Scientist: How does a nanobody grip a surface that offers little more than small side chains and backbone? This site pairs an alanine-rich helix with a neighbouring strand, with charged residues scattered around them. The target is a YbaB/EbfC family DNA-binding protein from Nocardia.

The target sequence is: METMPMDDWERDQIRSANARLRSELDAIQADFDREMGQVGEVQRKLAAMRVHATSPNNLARVTVDSSGAVTEITIADDAFRRSTPRTLTEDLNAAIRGGAEAAAAAREQVLAPITAIVETMPDLGEIIPGAPNLRDLRVQLSERPGEPPQRSR

The starting nanobody is: QVQLQESGGGLVQAGGSLRLSCAASGSTSSIYMMGWYRQAPGKEREFVAGIMNSGVLLYADSVKGRFTISRDNDTVYLQMNSLKPEDTAVYYCAAYDRRRRRLGLGYAYWGQGTQVTVSS

Computed backbone of the complex, before any changes:
Amino acid sequence: METMPMDDWERDQIRSANARLRSELDAIQADFDREMGQVGEVQRKLAAMRVHATSPNNLARVTVDSSGAVTEITIADDAFRRSTPRTLTEDLNAAIRGGAEAAAAAREQVLAPITAIVETMPDLGEIIPGAPNLRDLRVQLSERPGEPPQRSR
Amino acid sequence: QVQLQESGGGLVQAGGSLRLSCAASGSTSSIYMMGWYRQAPGKEREFVAGIMNSGVLLYADSVKGRFTISRDNDTVYLQMNSLKPEDTAVYYCAAYDRRRRRLGLGYAYWGQGTQVTVSS
């Protein structure tokens, strides 16, 4: 296999250009890795989120995930001895509702940096009369289906 | 508004006990949950325990079996037993407000915090 010799100046110019390109690619890769790390951390927090709710009379415990879905129910060993089906059902329902509410609060904590950024944005309604309020728009987008409209005082 | 005042922190040896209190005042009618978070130096704030108006109790895995949360009217207590050096942190009371959530203002009011230090 034959190679053509290059003069030293040409070889140095090619080496310098390759070094600059590699430096730029390394910087791009570092930014991408950082951003993927941040996304990965949020995903890990949400996937690992488990809310453990103990019922008011300690008859049952439920575990819910970040969506509020029940993933496990544990009935206390002595629950049937010290309760009735009615009181156990009431206790379990309270734990399920409480777990779902706590999961919603915990999700808000994971997302707080994004929510805080939106809350610090200028309120266009204070600057331009009649302009939509960014906080009101966010509330409308966050409303659950079927909830009644909020009445102003 | 809601104001939260924590008390009961301090220095204790490993294996010891402390009882934290958090008194809520102001417009508390829409508070549905109160609880405790903690933050050690250089770490993110983490959930410790909570209690809902319904009586549902919530605990982090790291404190389950050692800490007990309870409530009397607008005051929430955290009984901390079998304390470990890893429990050293500033403990913050939080009160969760259903009205603030509906208005997109976040859920919680926060107290100033109380220091808990567990020596080995």

Colleague: The structures and effects here all come from computer prediction, with nothing measured in a lab. Numbering runs sequentially along each chain, not by an antibody scheme. At the start, the binder's CDR2 lies against both strand and helix, while CDR1 and CDR3 meet the helix.

Scientist: What happens with G55R+Y107H in the binder?

Colleague: G55 in CDR2 grazes target T54 and P56, and Y107 in CDR3 rests on target A104, A105 and E108. The variant is predicted to bind far worse. It has no reliable pose, so I can only infer a cause: arginine may crowd the turn, or histidine may cover the helix less well.

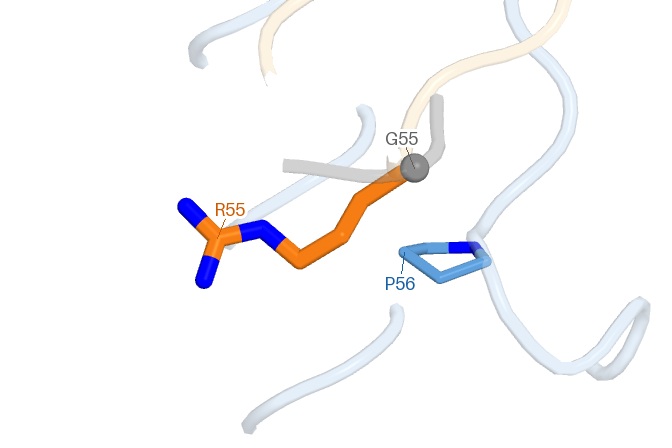
G55R is overlaid on the earlier pose near target P56, with the old side chain gray, the new one orange and target residues blue. Here and below, any dashes link polar atoms that lie close in one sampled model; the text goes by what most predictions agree on, which may be fewer bonds.

Scientist: And Y96F+Y107R?

Colleague: Both tyrosines belong to CDR3, with Y96 against target A105 and Y107 over target A104, A105 and E108. The predicted effect is negative, so the starting design stays. The new contacts are uncertain. Arginine might suit a nearby glutamate, but it could be a poor substitute for a ring lying over alanines, and the hydroxyl lost from Y96 may matter too.

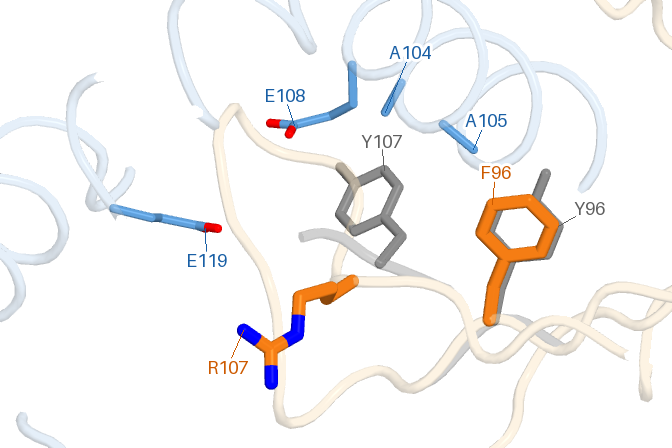
Y96F+Y107R is placed on the earlier pose beside target A104, A105 and E108.

Scientist: What about M52F+R102S?

Colleague: M52 in CDR2 sits on target G98 and E101, while R102 in CDR3 has no lasting contact. Predicted binding is much weaker, with no dependable placement of the binder. I suspect that flexible methionine fits against the helix at a glycine in a way a rigid ring cannot, though the changes are not separated.

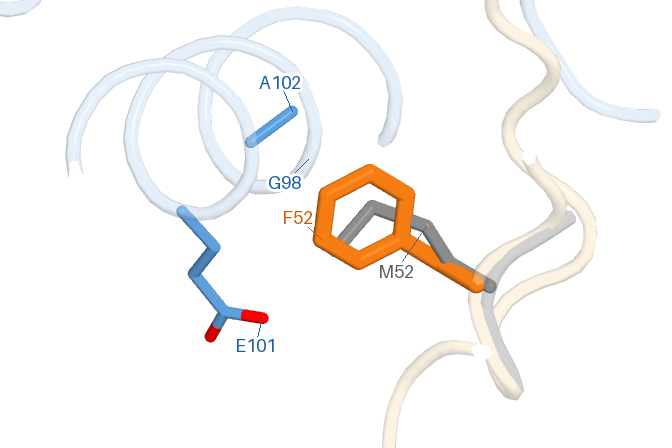
M52F is superimposed on the earlier pose with target G98, E101 and A102.

Scientist: How does G55F+G106H fare?

Colleague: Binder G55 lightly touches target T54 and P56, and G106 in CDR3 makes no consistent contact. The pair is expected to hurt badly, and the bound arrangement is unclear. Glycine permits backbone angles that other residues resist, so either replacement could distort its loop.

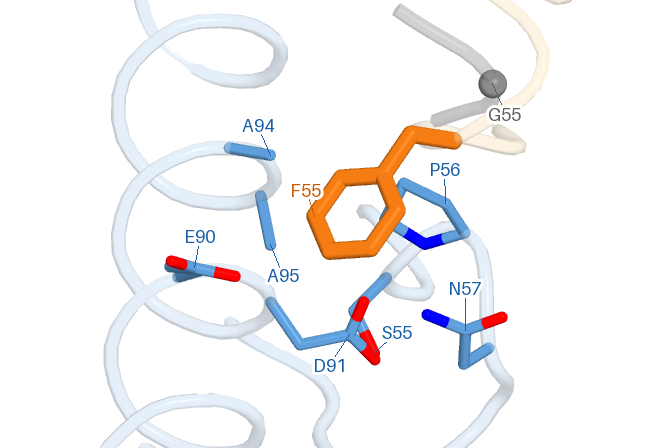
G55F is laid onto the earlier pose among target residues including P56, D91, A94 and A95.

Scientist: What does L57T+L58V do?

Colleague: In CDR2, L57 makes a backbone hydrogen bond with target T54, and L58 lies against target A53 and A102. Predicted binding is much stronger, making this the best design so far. T57 keeps the backbone bond, and V58 keeps the leucine's partners while adding target V51. Binder R101 also gains a salt bridge to target E101. Threonine and valine branch at the beta carbon and favor extended backbones, so they may steady the pairing with the target strand. Neither can take the credit alone.

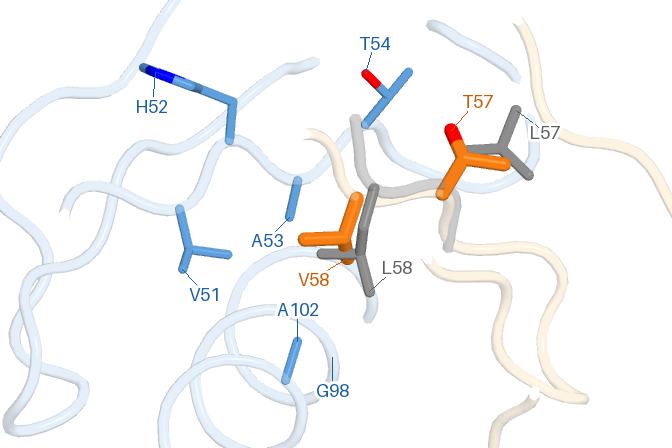
L57T+L58V is shown with target V51 through T54, G98 and A102.

Scientist: With those carried forward, what about G55K+V56F?

Colleague: Binder G55 skims target T54 and P56, and its CDR2 neighbour V56 nestles among target P56, A94 and A95. The predicted effect is strongly negative, and no trustworthy pose emerges. Phenylalanine may be too big for the valine's space, while lysine may strain the turn.

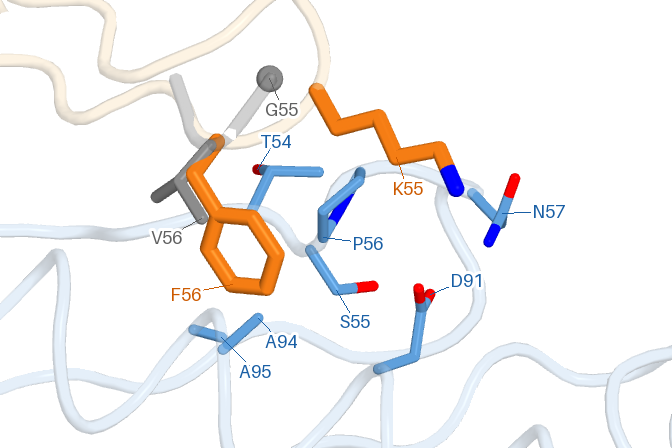
G55K+V56F is overlaid on the earlier pose near target T54, P56, A94 and A95.

Scientist: And Y32W+Y107F?

Colleague: Y32 in CDR1 leans on target E101, and binder Y107 now only brushes target E108. Predicted binding is about the same, and the changes are not kept. W32 reaches target E101 and A105, and F107 meets target Q109. However, binder M33 loses target A102, and binder M52 and R101 lose their contacts with target E101. The gains and losses plausibly cancel.

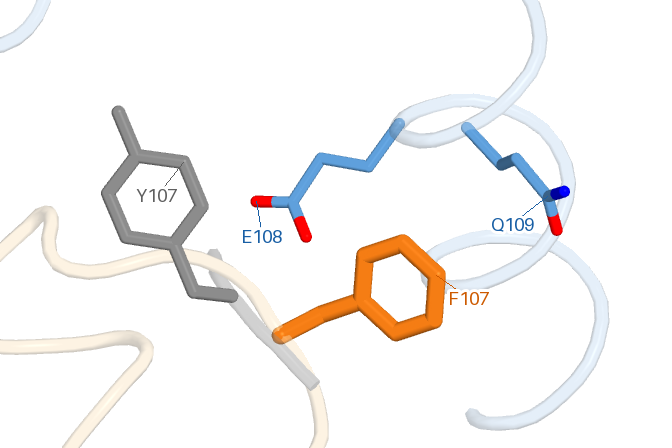
Y107F appears beside target E108 and Q109.

Scientist: What about S54D by itself?

Colleague: S54 in CDR2 just reaches target P56. The change is expected to help, and it joins the best design so far. D54 itself only grazes target P56 and A94, but the binder's framework gains contacts: E44 with target P113, F47 with target V51, and a backbone hydrogen bond from D61 to target R50. D61 also stops packing against target H52. The binder may settle a little differently, though the aspartate's own contacts do not explain the gain.

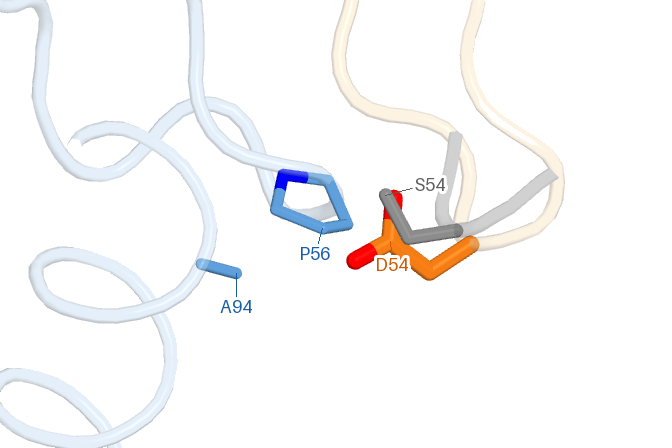
S54D is shown near target P56 and A94.

Scientist: How does Y32L+Y59N compare?

Colleague: Binder Y32 rests on target E101, and Y59 in CDR2 bonds backbone to backbone with target H52. This variant is predicted to bind worse. N59 retains the bond, but L32 hardly reaches target E101, and binder F47 loses target V51. Reduced packing could be responsible, as could asparagine's low preference for strands.

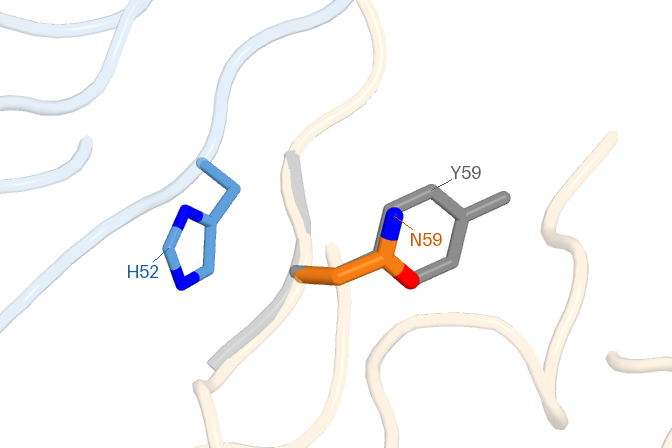
Y59N is drawn with target H52.

Scientist: What follows from V56I+Y96G?

Colleague: Binder V56 now contacts target P56, A94, A95 and G98, and binder Y96 covers target A105. Predicted binding is far weaker, and the pose is too uncertain to read. Glycine removes an entire ring and may loosen CDR3, while isoleucine adds bulk in a spot that may already be full.

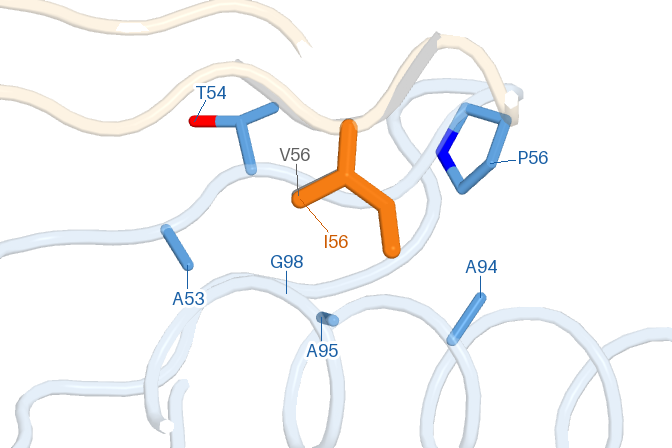
V56I is superimposed on the earlier pose near target P56, A94, A95 and G98.

Scientist: And G55R+Y96W?

Colleague: Binder G55 has only glancing contact with target T54 and P56, and binder Y96 lies on target A105. Together the changes are expected to hurt greatly. R55 does press against target P56, and W96 stays on target A105. Yet binder F47 loses target V51, and binder D61 loses its backbone bond to target R50. The larger side chains may make local contact at the cost of shifting the rest of the binder.

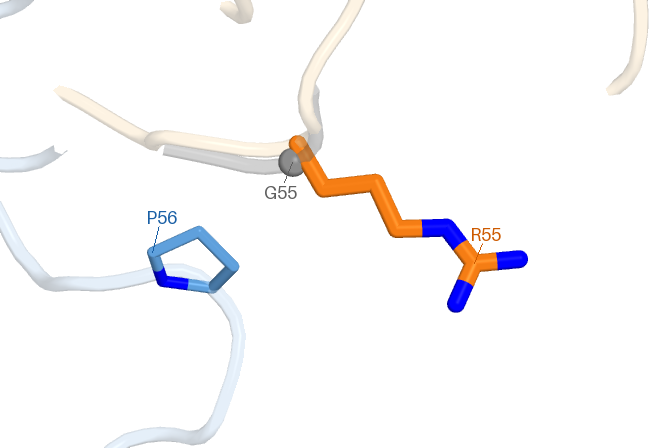
G55R is shown next to target P56.

Scientist: What about M52H+V58L?

Colleague: Binder M52 covers target G98 and E101, and binder V58 fits against target V51, A53 and A102. The predicted effect is large and negative, with no reliable pose. Leucine undoes part of the earlier favorable pair, and histidine puts a polar ring where a flexible, nonpolar chain lay. Either could contribute.

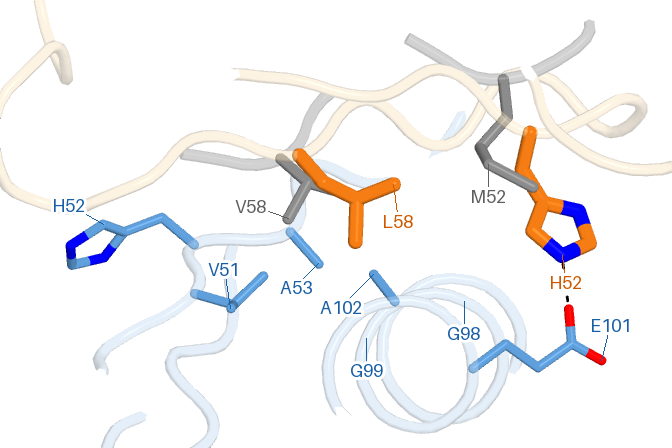
M52H+V58L appears with target residues including V51, A53, G98, E101 and A102.

Scientist: How about V56I+V58T?

Colleague: Binder V56 sits among target P56, A94, A95 and G98, and V58 meets target V51, A53 and A102. The variant is predicted to bind much worse. I56 keeps its partners except target A95, and T58 keeps all of the valine's, so the contacts hardly explain so large a drop. Threonine has nearly valine's shape, but burying its hydroxyl among nonpolar groups may be costly, and isoleucine may fit less closely.

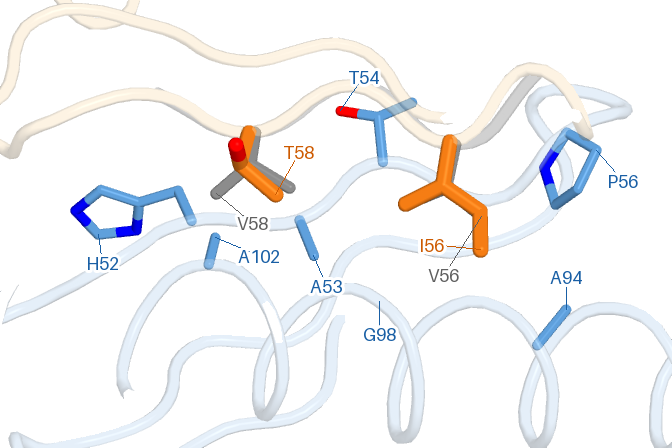
V56I+V58T is drawn near target A53, P56, A94, G98 and A102.

Scientist: And V56I+T57L?

Colleague: Binder V56 starts in that same niche, and T57 makes the backbone bond to target T54. Predicted binding is much weaker. L57 preserves the bond, while I56 again loses target A95. Binder F47 leaves target V51, and binder E44 trades target P113 for a salt bridge with target K45. Every variant containing V56I has a large predicted loss, which casts suspicion on its extra carbon, but it never appears alone. Losing threonine's strand preference may add to the cost here.

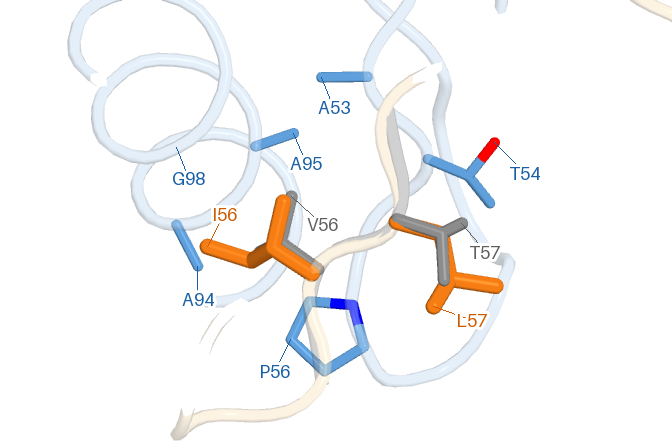
V56I+T57L is shown with target T54, P56, A94, A95 and G98.

Scientist: What happens with M52F+V58F?

Colleague: Binder M52 lies over target G98 and E101, and V58 over target V51, A53 and A102. These changes are expected to hurt severely, and the binder has no well-defined placement. Both positions face the same short stretch of helix, where the target's small residues probably require a close approach that bulky rings would obstruct.

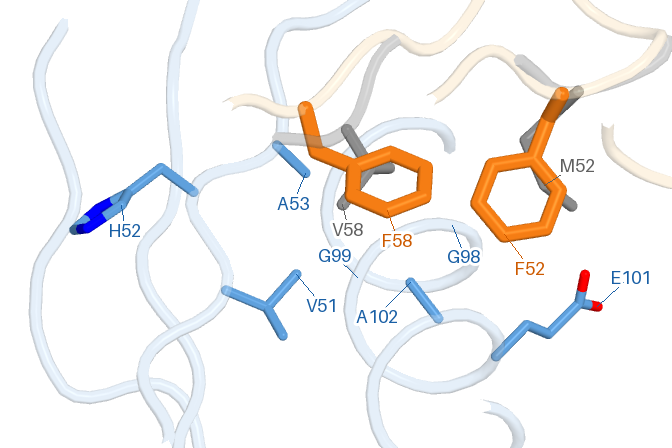
M52F+V58F is laid onto the earlier pose by target V51, A53, G98, E101 and A102.

Scientist: What about Y59I+L103G?

Colleague: Binder Y59 pairs its backbone with target H52, and L103 in CDR3 has no persistent contact. The predicted effect is positive, so both changes enter the best design so far. I59 keeps the backbone bond, and G103 brushes target Q150. Binder M33 gains contact with target E101, binder D61 packs against target R50, and binder R45 forms a hydrogen bond to target Q109. Binder Y37 loses its bond to the backbone of target A105. Another beta-branched residue may stabilize the CDR2 strand, though glycine could equally be letting CDR3 relax.

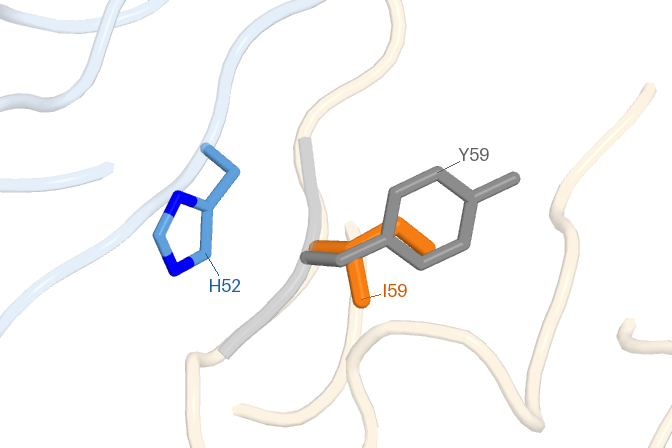
Y59I is shown beside target H52.

Scientist: And D54S+R102S on that background?

Colleague: Binder D54 lightly touches target P56, A94 and R97, while binder R102 has no regular partner. Predicted binding is essentially unchanged, and the variant is not adopted. S54 grazes only target P56, and S102 remains without a steady contact. The earlier benefit of aspartate may depend on the surrounding sequence, or R102S may offset its loss.

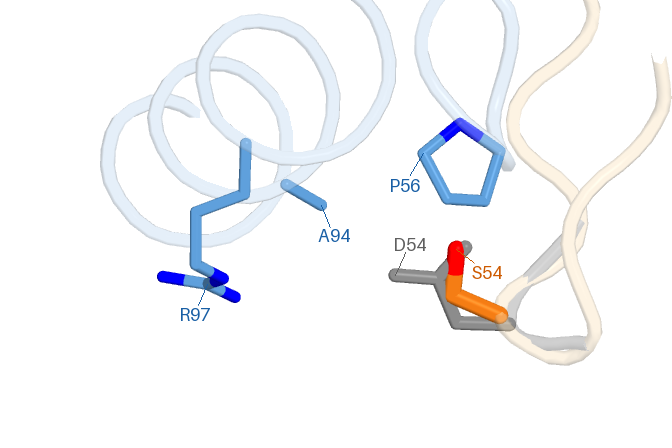
D54S is drawn with target P56, A94 and R97.

Scientist: Which design comes out best overall?

Colleague: The one carrying S54D+L57T+L58V+Y59I+L103G, which is predicted to bind far better than the start and has a confidently modelled interface.

Its sequence is: QVQLQESGGGLVQAGGSLRLSCAASGSTSSIYMMGWYRQAPGKEREFVAGIMNDGVTVIADSVKGRFTISRDNDTVYLQMNSLKPEDTAVYYCAAYDRRRRRGGLGYAYWGQGTQVTVSS

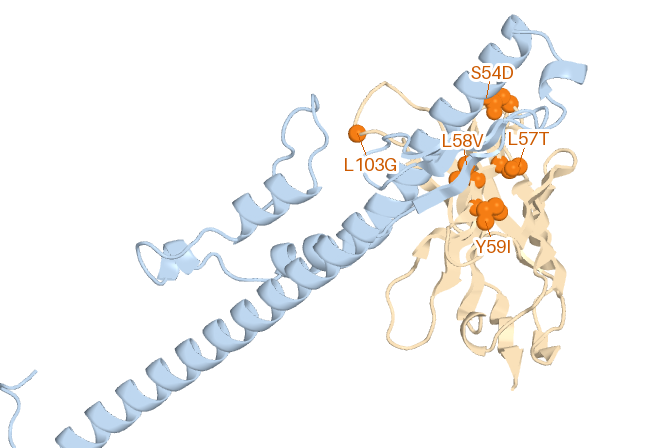
The whole final complex shows the target in pale blue, the binder in pale orange and the side chains that differ from the start as orange spheres.

Scientist: So what does this target want from a binder?

Colleague: The predictions favor a strand that pairs with the target's own. Binder T57, I59 and D61 make backbone hydrogen bonds with target T54, H52 and R50, respectively. Beta-branched residues at binder positions 57 to 59 appear to suit that arrangement, although they all arrive in paired changes.

Beside the strand, the predictions favor modest nonpolar side chains: binder V56 against target P56, A94, A95 and G98, V58 against target V51, A53 and A102, and flexible M52 over target G98 and E101. Around this core, binder R98 forms a salt bridge with target E101, and binder L105 covers target A104, A105 and E108. The framework contributes too, with F47 on target V51, A102 and A106, and Y37, R45 and W110 around target Q109.

The changes to avoid, going by the predictions, are large residues in place of binder G55, extra bulk at V56, rings at M52, and larger or polar residues at V58. Keeping Y96 also looks prudent. These warnings all rest on paired changes, but together they suggest that a close fit along the strand and helix matters more than added side-chain surface.